# Substitutions in a minibinder against a bacterial protein

The target is the bacterial gamma-butyrobetaine hydroxylase-like N-terminal domain-containing protein.

Target sequence: MTVAFQSGESFTFPAEYLRVMSPSAEVQGHSPLDRKTVGGKRSVGIVDLEQVGNYALKIIFDDQHDTGMYTWDLLYQLGRDHDALWAEYLGELEAKGLSRDVPGQA

Starting binder sequence: QRIINDPNLEYLLLLRIGDSVLVMFRFKGKNHKIEILKDGSVRYESPNRLSKKDEAKIKRMAGIEAALQ

Structure prediction before any mutation:
């Protein structure tokens, strides 16, 4: 998924990145301490997008996750901070003994 | 990679789904959702229509992204 902004900036988002950074309560919980580290999403895809008002986008993934409402401000932040957030995510996976791959997949 | 070159275009989103490209964008204050099919035809999923000139512009921008992949 590629998003270009009026600033002239554009970002390409891997579906996995959007999936594991989902703003849904299932992933983010009620506080930063409750945030879930989601593994096993290396091969996830996006099957549809829905406009929500004038300010947000619902992303529908092929693992049936559809509860994340991505504001344009959030998408900009995710694009701008991609390298730092991705590195942090990979560190969290390692620290928790999780993988980007579905268990038993090789 | 310069995708937006029109001041009336606030954002442009491109998503490849199979052989088609889903395009969502805000142009002249209106939200649009279209699908560019494999044969180059455009299917409108939003009620607002584009002029033929503006539709061709959106298709060119989507083609630039596909060519860079």
């Amino acid at each position: 998924m590629t998003v270009a902004f009026q600033s002239g900036e554009s970002f390409t988002f891997p579906a996995e990145y959007l999936r594991v950074m989902s703003p849904s309560a299932e992933v983010q919980g009620h506080s930063p301490l409750d945030r879930k580290t989601v593994g096993g999403k290396r091969s996830v895809g996006i099957v549809d997008l829905e406009q929500v008002g004038n300010y947000a986008l619902k992303i529908i993934f092929d693992d049936q996750h559809d509860t994340g409402m991505y504001t344009w401000d959030l998408l900009y932040q995710l694009g701008r901070d991609h390298d730092a957030l991705w590195a942090e995510y990979l560190g969290e996976l390692e620290a928790k003994g999780l993988s980007r791959d579905v268990p038993g997949q090789a | 990679q310069r995708i937006i070159n029109d001041p009336n275009l606030e954002y442009l989103l491109l998503l490849r789904i199979g052989d088609s490209v889903l395009v969502m964008f805000r142009f002249k204050g209106k939200n649009h959702k279209i699908e560019i099919l494999k044969d180059g035809s455009v299917r409108y999923e939003s009620p607002n229509r584009l002029s033929k000139k503006d539709e061709a512009k959106i298709k060119r921008m989507a083609g630039i992204e596909a060519a860079l992949q």

Every structure here, like every gain, loss or tie in binding, is computed rather than measured.

## Leu13 to Glu and Lys33 to Ala

Does changing binder Leu13 to Glu and Lys33 to Ala raise, lower or preserve predicted binding? It lowers it sharply. In the starting design, which remains the parent, Leu13 nestles against target Met1, Val3, Leu49 and Trp72, while Lys33 forms a salt bridge with target Asp48 and a hydrogen bond to the Leu49 backbone. The mutant cannot be placed reliably. Burying a charge and removing a salt bridge could each be costly.

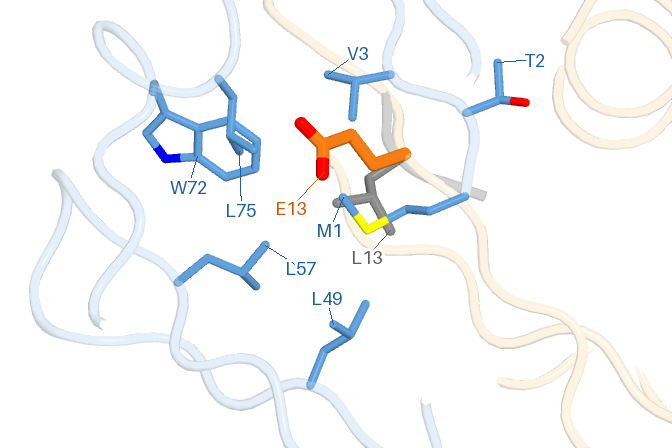
Leu13 to Glu, overlaid on the parent's pose near target Met1, Val3, Leu49 and Trp72, with the old side chain gray, the new orange and target residues blue. These views use one predicted model apiece and draw its polar contacts as dashes; the text follows the consensus of the predictions, so the two can differ.

## Tyr11 to Leu

Is binding predicted to be better with Tyr11 to Leu? No, far worse, and the mutant is dropped. Tyr11, on the binder's first strand, rests against target Trp72, whereas leucine yields no trustworthy binding arrangement. The site may need an aromatic ring.

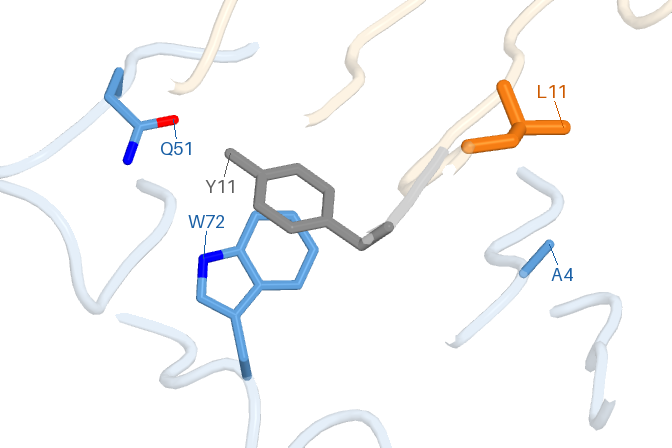
Tyr11 to Leu, overlaid on the parent's pose near target Ala4, Gln51 and Trp72.

## Leu14 to Val

Which word describes the predicted effect of Leu14 to Val? Improvement, and this mutant becomes the parent. Both residues share a backbone hydrogen bond with target Thr2, so the contacts do not explain the gain. Valine's preference for strands may steady that pairing.

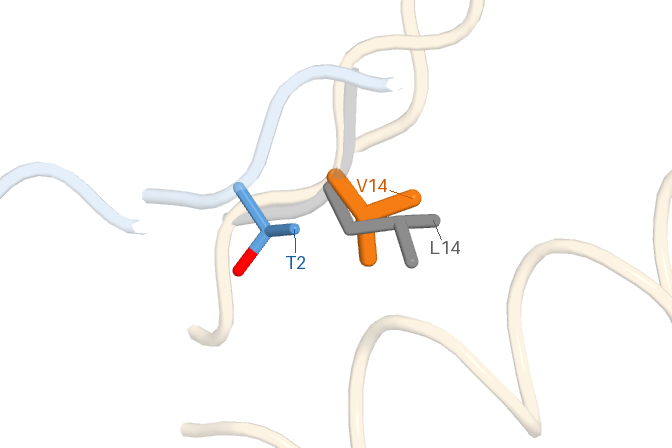
Leu14 to Val beside target Thr2.

## Leu13 to Val and Met24 to Val

Do Leu13 to Val and Met24 to Val together help, hurt or make no difference? They help predicted binding greatly, and both carry forward. Val13 keeps target Met1, Val3 and Trp72 as neighbours but trades Leu49 for Leu57. Val24, on the second strand, meets target Leu49 and Gln51 as methionine does.

Nearby, the backbones of binder Phe25 and His32 gain hydrogen bonds to target Gln51, and binder Asn31 shifts its bond from target Asn54 to the Gly53 backbone. Smaller side chains may let the sheet settle closer, though neither substitution can be credited alone.

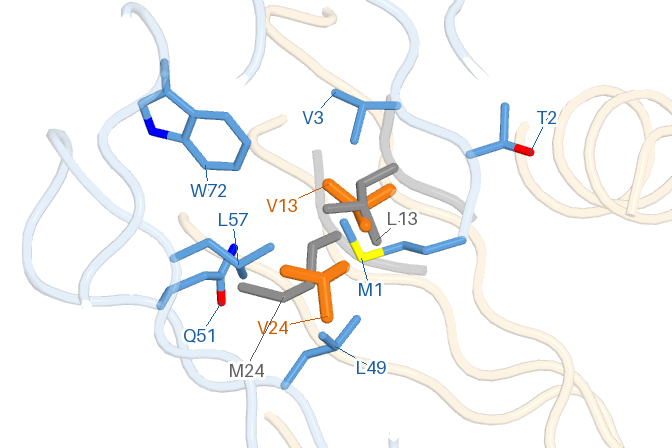
Leu13 to Val and Met24 to Val among target Met1, Val3, Leu49, Gln51, Leu57 and Trp72.

## Leu68 to Asn

Is the Leu68 to Asn mutant predicted to bind more strongly or weakly than the parent? Neither, so the parent stays. Leu68, on the binder's helix, only grazes target Thr2 and Thr12, and asparagine grazes Thr12, so there seems little to lose.

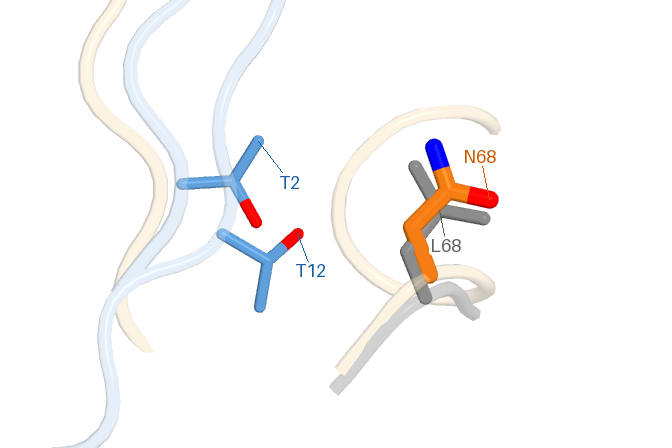
Leu68 to Asn near target Thr2 and Thr12.

## Leu15 to Asp

What happens if we change Leu15 to Asp? Predicted binding stays put, as does the parent. Leucine lies against target Met1, Ile46 and Leu49. Aspartate keeps only Met1 but adds a hydrogen bond to its backbone, while binder Ile17 reaches target Val47. These gains may offset the lost packing.

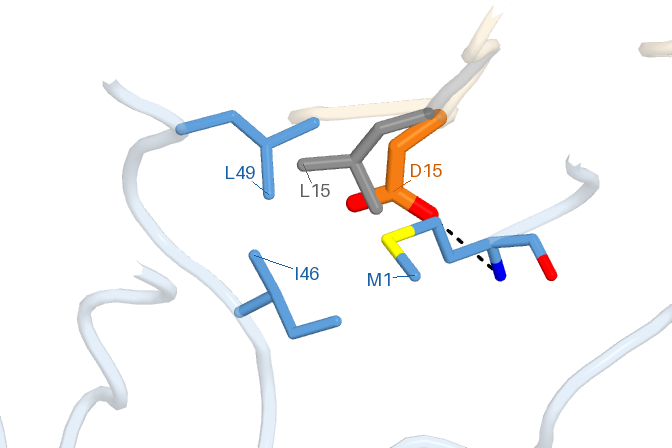
Leu15 to Asp beside target Met1, Ile46 and Leu49.

## Ile3 to Glu

Does Ile3 to Glu raise, lower or preserve modelled binding? It preserves it, and is not kept. In the parent, this loop isoleucine merely brushes target Ala4, Gly8 and Ser10. Glutamate finds no lasting partner, suggesting that those contacts contribute little.

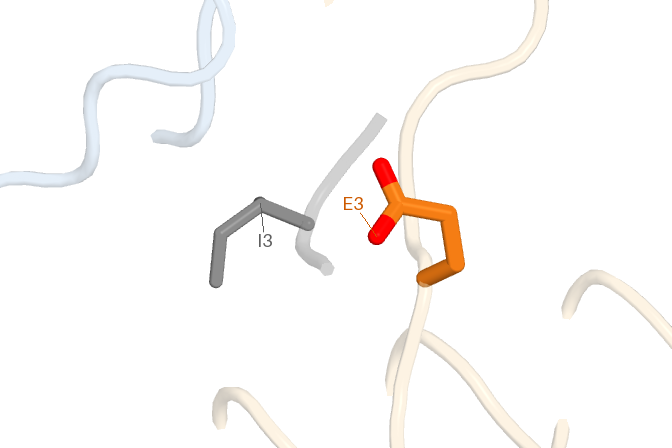
Ile3 to Glu, with the parent overlaid on the mutant's pose and no target residue close enough to draw.

## Leu15 to Gln and Glu35 to Arg

Is binding expected to be better with Leu15 to Gln and Glu35 to Arg? Yes, and this is the new parent. Glutamine loses leucine's contact with target Leu49, but retains Met1 and Ile46 and hydrogen bonds to the Met1 backbone. On the third strand, where Glu35 has no stable target partner, arginine forms a salt bridge with target Asp48. Binder Ile17 and Leu22 also gain contacts with target Val47 and Asp48, respectively. Either substitution, or both, could be responsible.

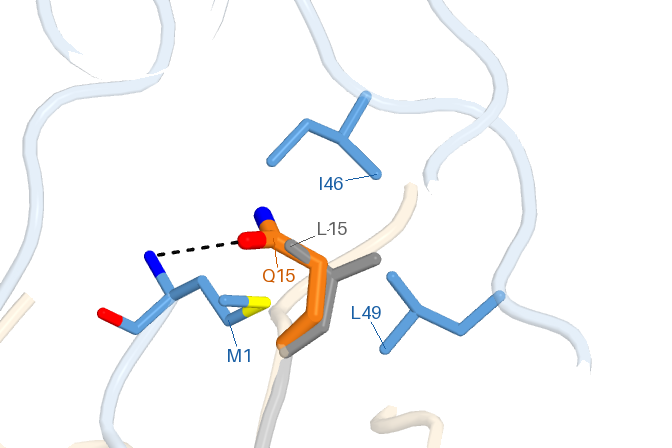
Leu15 to Gln beside target Met1, Ile46 and Leu49.

## Gln69 to Phe

What is the predicted consequence of Gln69 to Phe? Decline, so glutamine stays. This last binder residue leans on target Met1 and hydrogen bonds to Thr2, while phenylalanine, lacking a polar side chain, holds neither. Binder Ile3 picks up target Ser10, and the salt bridge from binder Arg35 disappears. Losing the terminal contacts is a plausible cause.

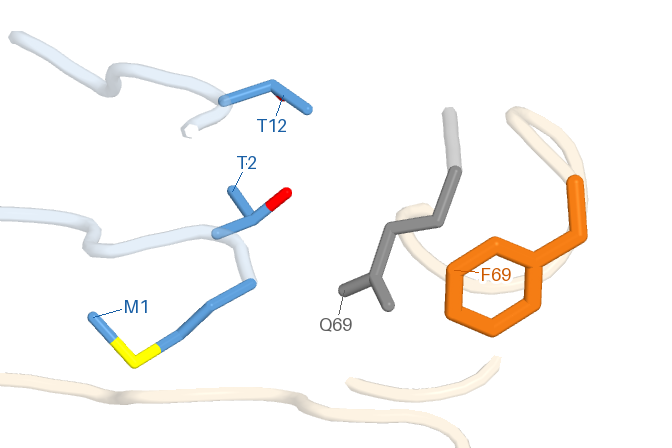
Gln69 to Phe near target Met1, Thr2 and Thr12.

## Ile4 to Leu

Is Ile4 to Leu helpful, harmful or neutral? Neutral in the prediction, leaving the parent unchanged. Both isomers cover target Ala4, Phe5 and Gln6. The bridge from binder Arg35 to target Asp48 is lost without evident cost, which suggests it is dispensable.

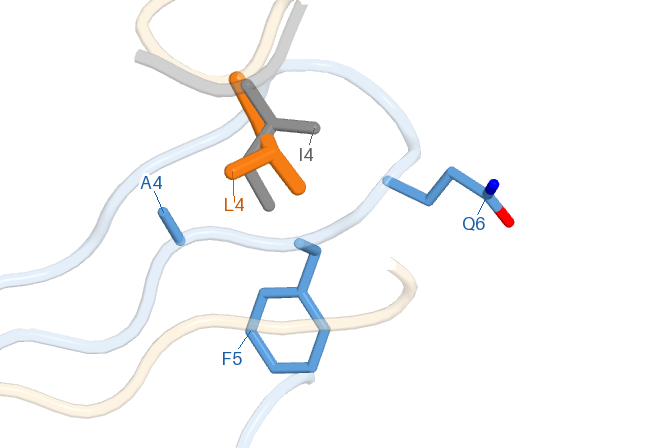
Ile4 to Leu beside target Ala4, Phe5 and Gln6.

## Glu65 to Ala

Does Glu65 to Ala make a stronger or weaker binder? A stronger one, by prediction, and it becomes the parent. In the helix, glutamate touches target Thr2 and hydrogen bonds to Ser10. Alanine gives up Ser10, keeps Thr2 and bonds to it through its own backbone. A small side chain may seat the helix better, even though binder His32 loses its bond to target Gln51 and binder Arg35 its salt bridge.

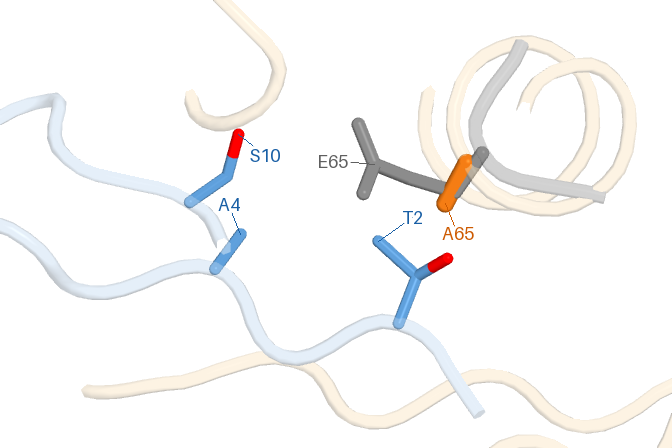
Glu65 to Ala near target Thr2, Ala4 and Ser10.

## Gly63 to Glu

Suppose we change Gly63 to Glu: what happens? Computed binding holds level, and glycine is retained. Neither residue engages the target persistently from this helix position.

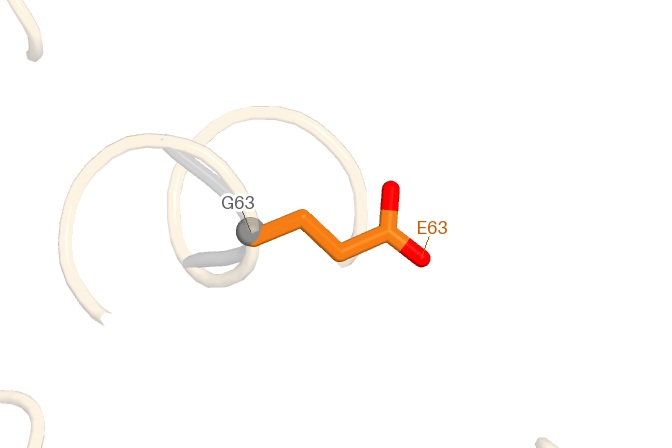
Gly63 to Glu, with no target residue close enough to draw.

## Ile4 to Asn

Will Ile4 to Asn raise, lower or preserve predicted affinity? It preserves it, and the parent stands. Packing against target Ala4, Phe5 and Gln6 gives way to a hydrogen bond with the Phe5 backbone. Binder His32 regains target Gln51, while binder Arg2 loses its bond to the target Gln6 backbone. The exchanges apparently balance.

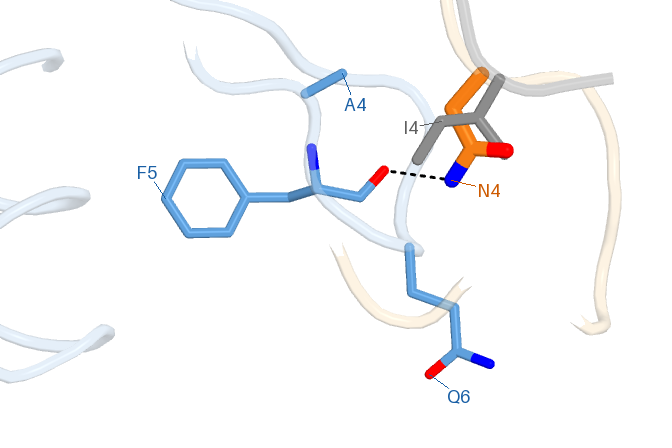
Ile4 to Asn beside target Ala4, Phe5 and Gln6.

## Leu12 to Val and Leu68 to Ala

Is modelled binding better with Leu12 to Val and Leu68 to Ala? No, about the same, and neither is kept. Valine maintains the backbone pairing with target Ala4, and alanine skims target Thr2 and Thr12 as leucine does. Binder His32 recovers its bond to target Gln51 without evident benefit.

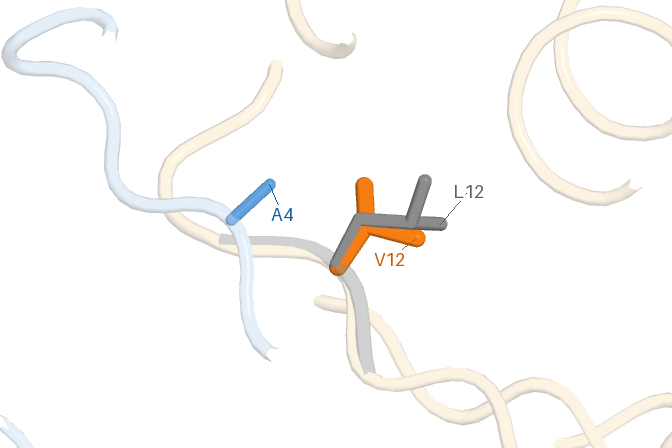
Leu12 to Val beside target Ala4.

## Arg2 to Lys and Ile4 to Gln

What effect, is predicted for Arg2 to Lys with Ile4 to Gln? None, so the parent remains. Lysine loses arginine's hold on target Gln6 and Gly8, and glutamine only brushes the stretch that isoleucine covers. Binder His32 again bonds to target Gln51. These loop side chains appear to matter little.

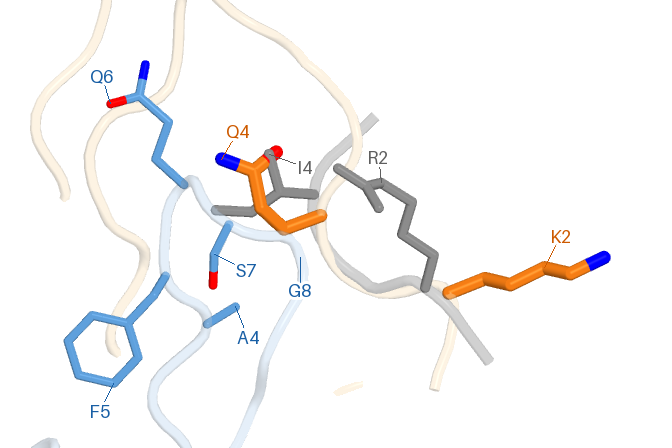
Arg2 to Lys and Ile4 to Gln along target Ala4 through Gly8.

## Leu68 to Gln

Does Leu68 to Gln help, hurt or do neither? Neither, in the prediction, and leucine stays. Glutamine adds target Ser10 to the faint contacts with Thr2 and Thr12, and the bond from binder His32 to target Gln51 returns. The position still looks peripheral.

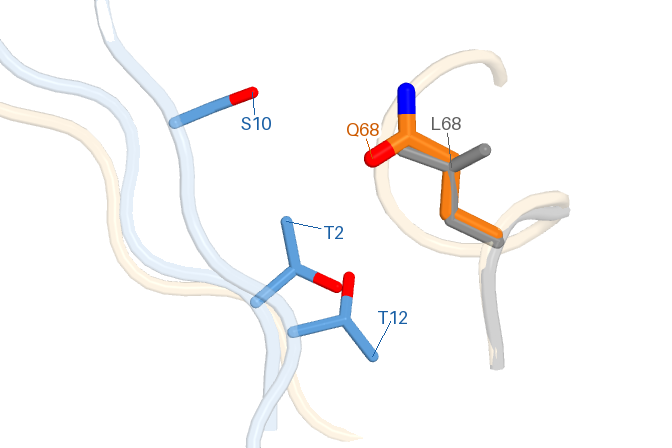
Leu68 to Gln near target Thr2, Ser10 and Thr12.

## Asn31 to His and Leu68 to Ser

Is the mutant with Asn31 to His and Leu68 to Ser stronger or weaker? It is predicted to be on par with the parent, and does not replace it. Histidine keeps asparagine's contact with target Gln51 and bond to Gly53, while adding packing against Gly53 and Asn54 and a bond to Asn54. Serine turns glancing contacts with target Thr2 and Thr12 into hydrogen bonds. Such bonds may merely replace those made with water.

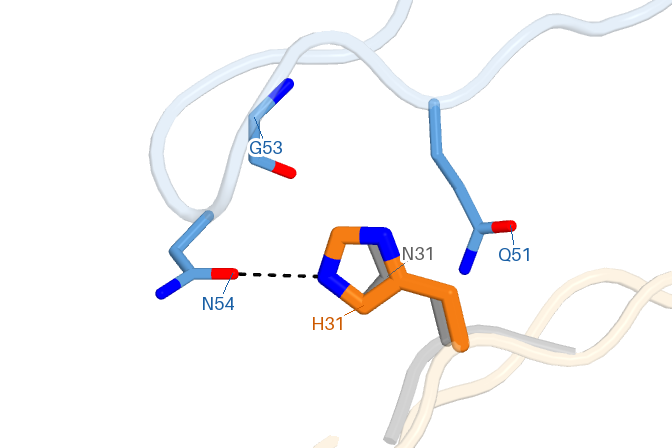
Asn31 to His beside target Gln51, Gly53 and Asn54.

## What this target wants from a binder

The best design overall is: QRIINDPNLEYLVVQRIGDSVLVVFRFKGKNHKIRILKDGSVRYESPNRLSKKDEAKIKRMAGIAAALQ

It carries Val13, Val14, Gln15, Val24, Arg35 and Ala65, and is predicted to bind far better than the start, with a confidently modelled interface.

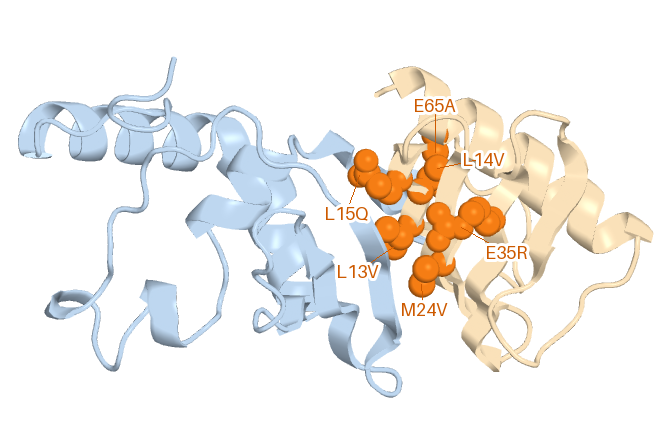
The final complex, with the target pale blue, the binder pale orange and side chains that differ from the start as orange spheres.

The predictions favor a binder strand whose residues 10, 12 and 14 pair backbone to backbone with target Gln6, Ala4 and Thr2, with valine preferred over leucine at 14. They favor aromatic Tyr11 against target Trp72, and compact hydrophobic residues at binder 13 and 24, tested as a pair, facing the patch around target Val3, Leu49 and Leu57.

Around that core, they favor small Ala65 and polar Gln69 near target Thr2, along with binder Gln15 and Arg35 in combination. Binder Lys33 complements target Asp48, though its contribution is never isolated. Binder positions 2, 3, 4, 12, 31, 63 and 68 tolerate the substitutions tried.

The predictions argue against leucine at binder 11, phenylalanine at 69, and an acid at 13 combined with loss of Lys33. They also caution against assuming that another hydrogen bond means tighter binding.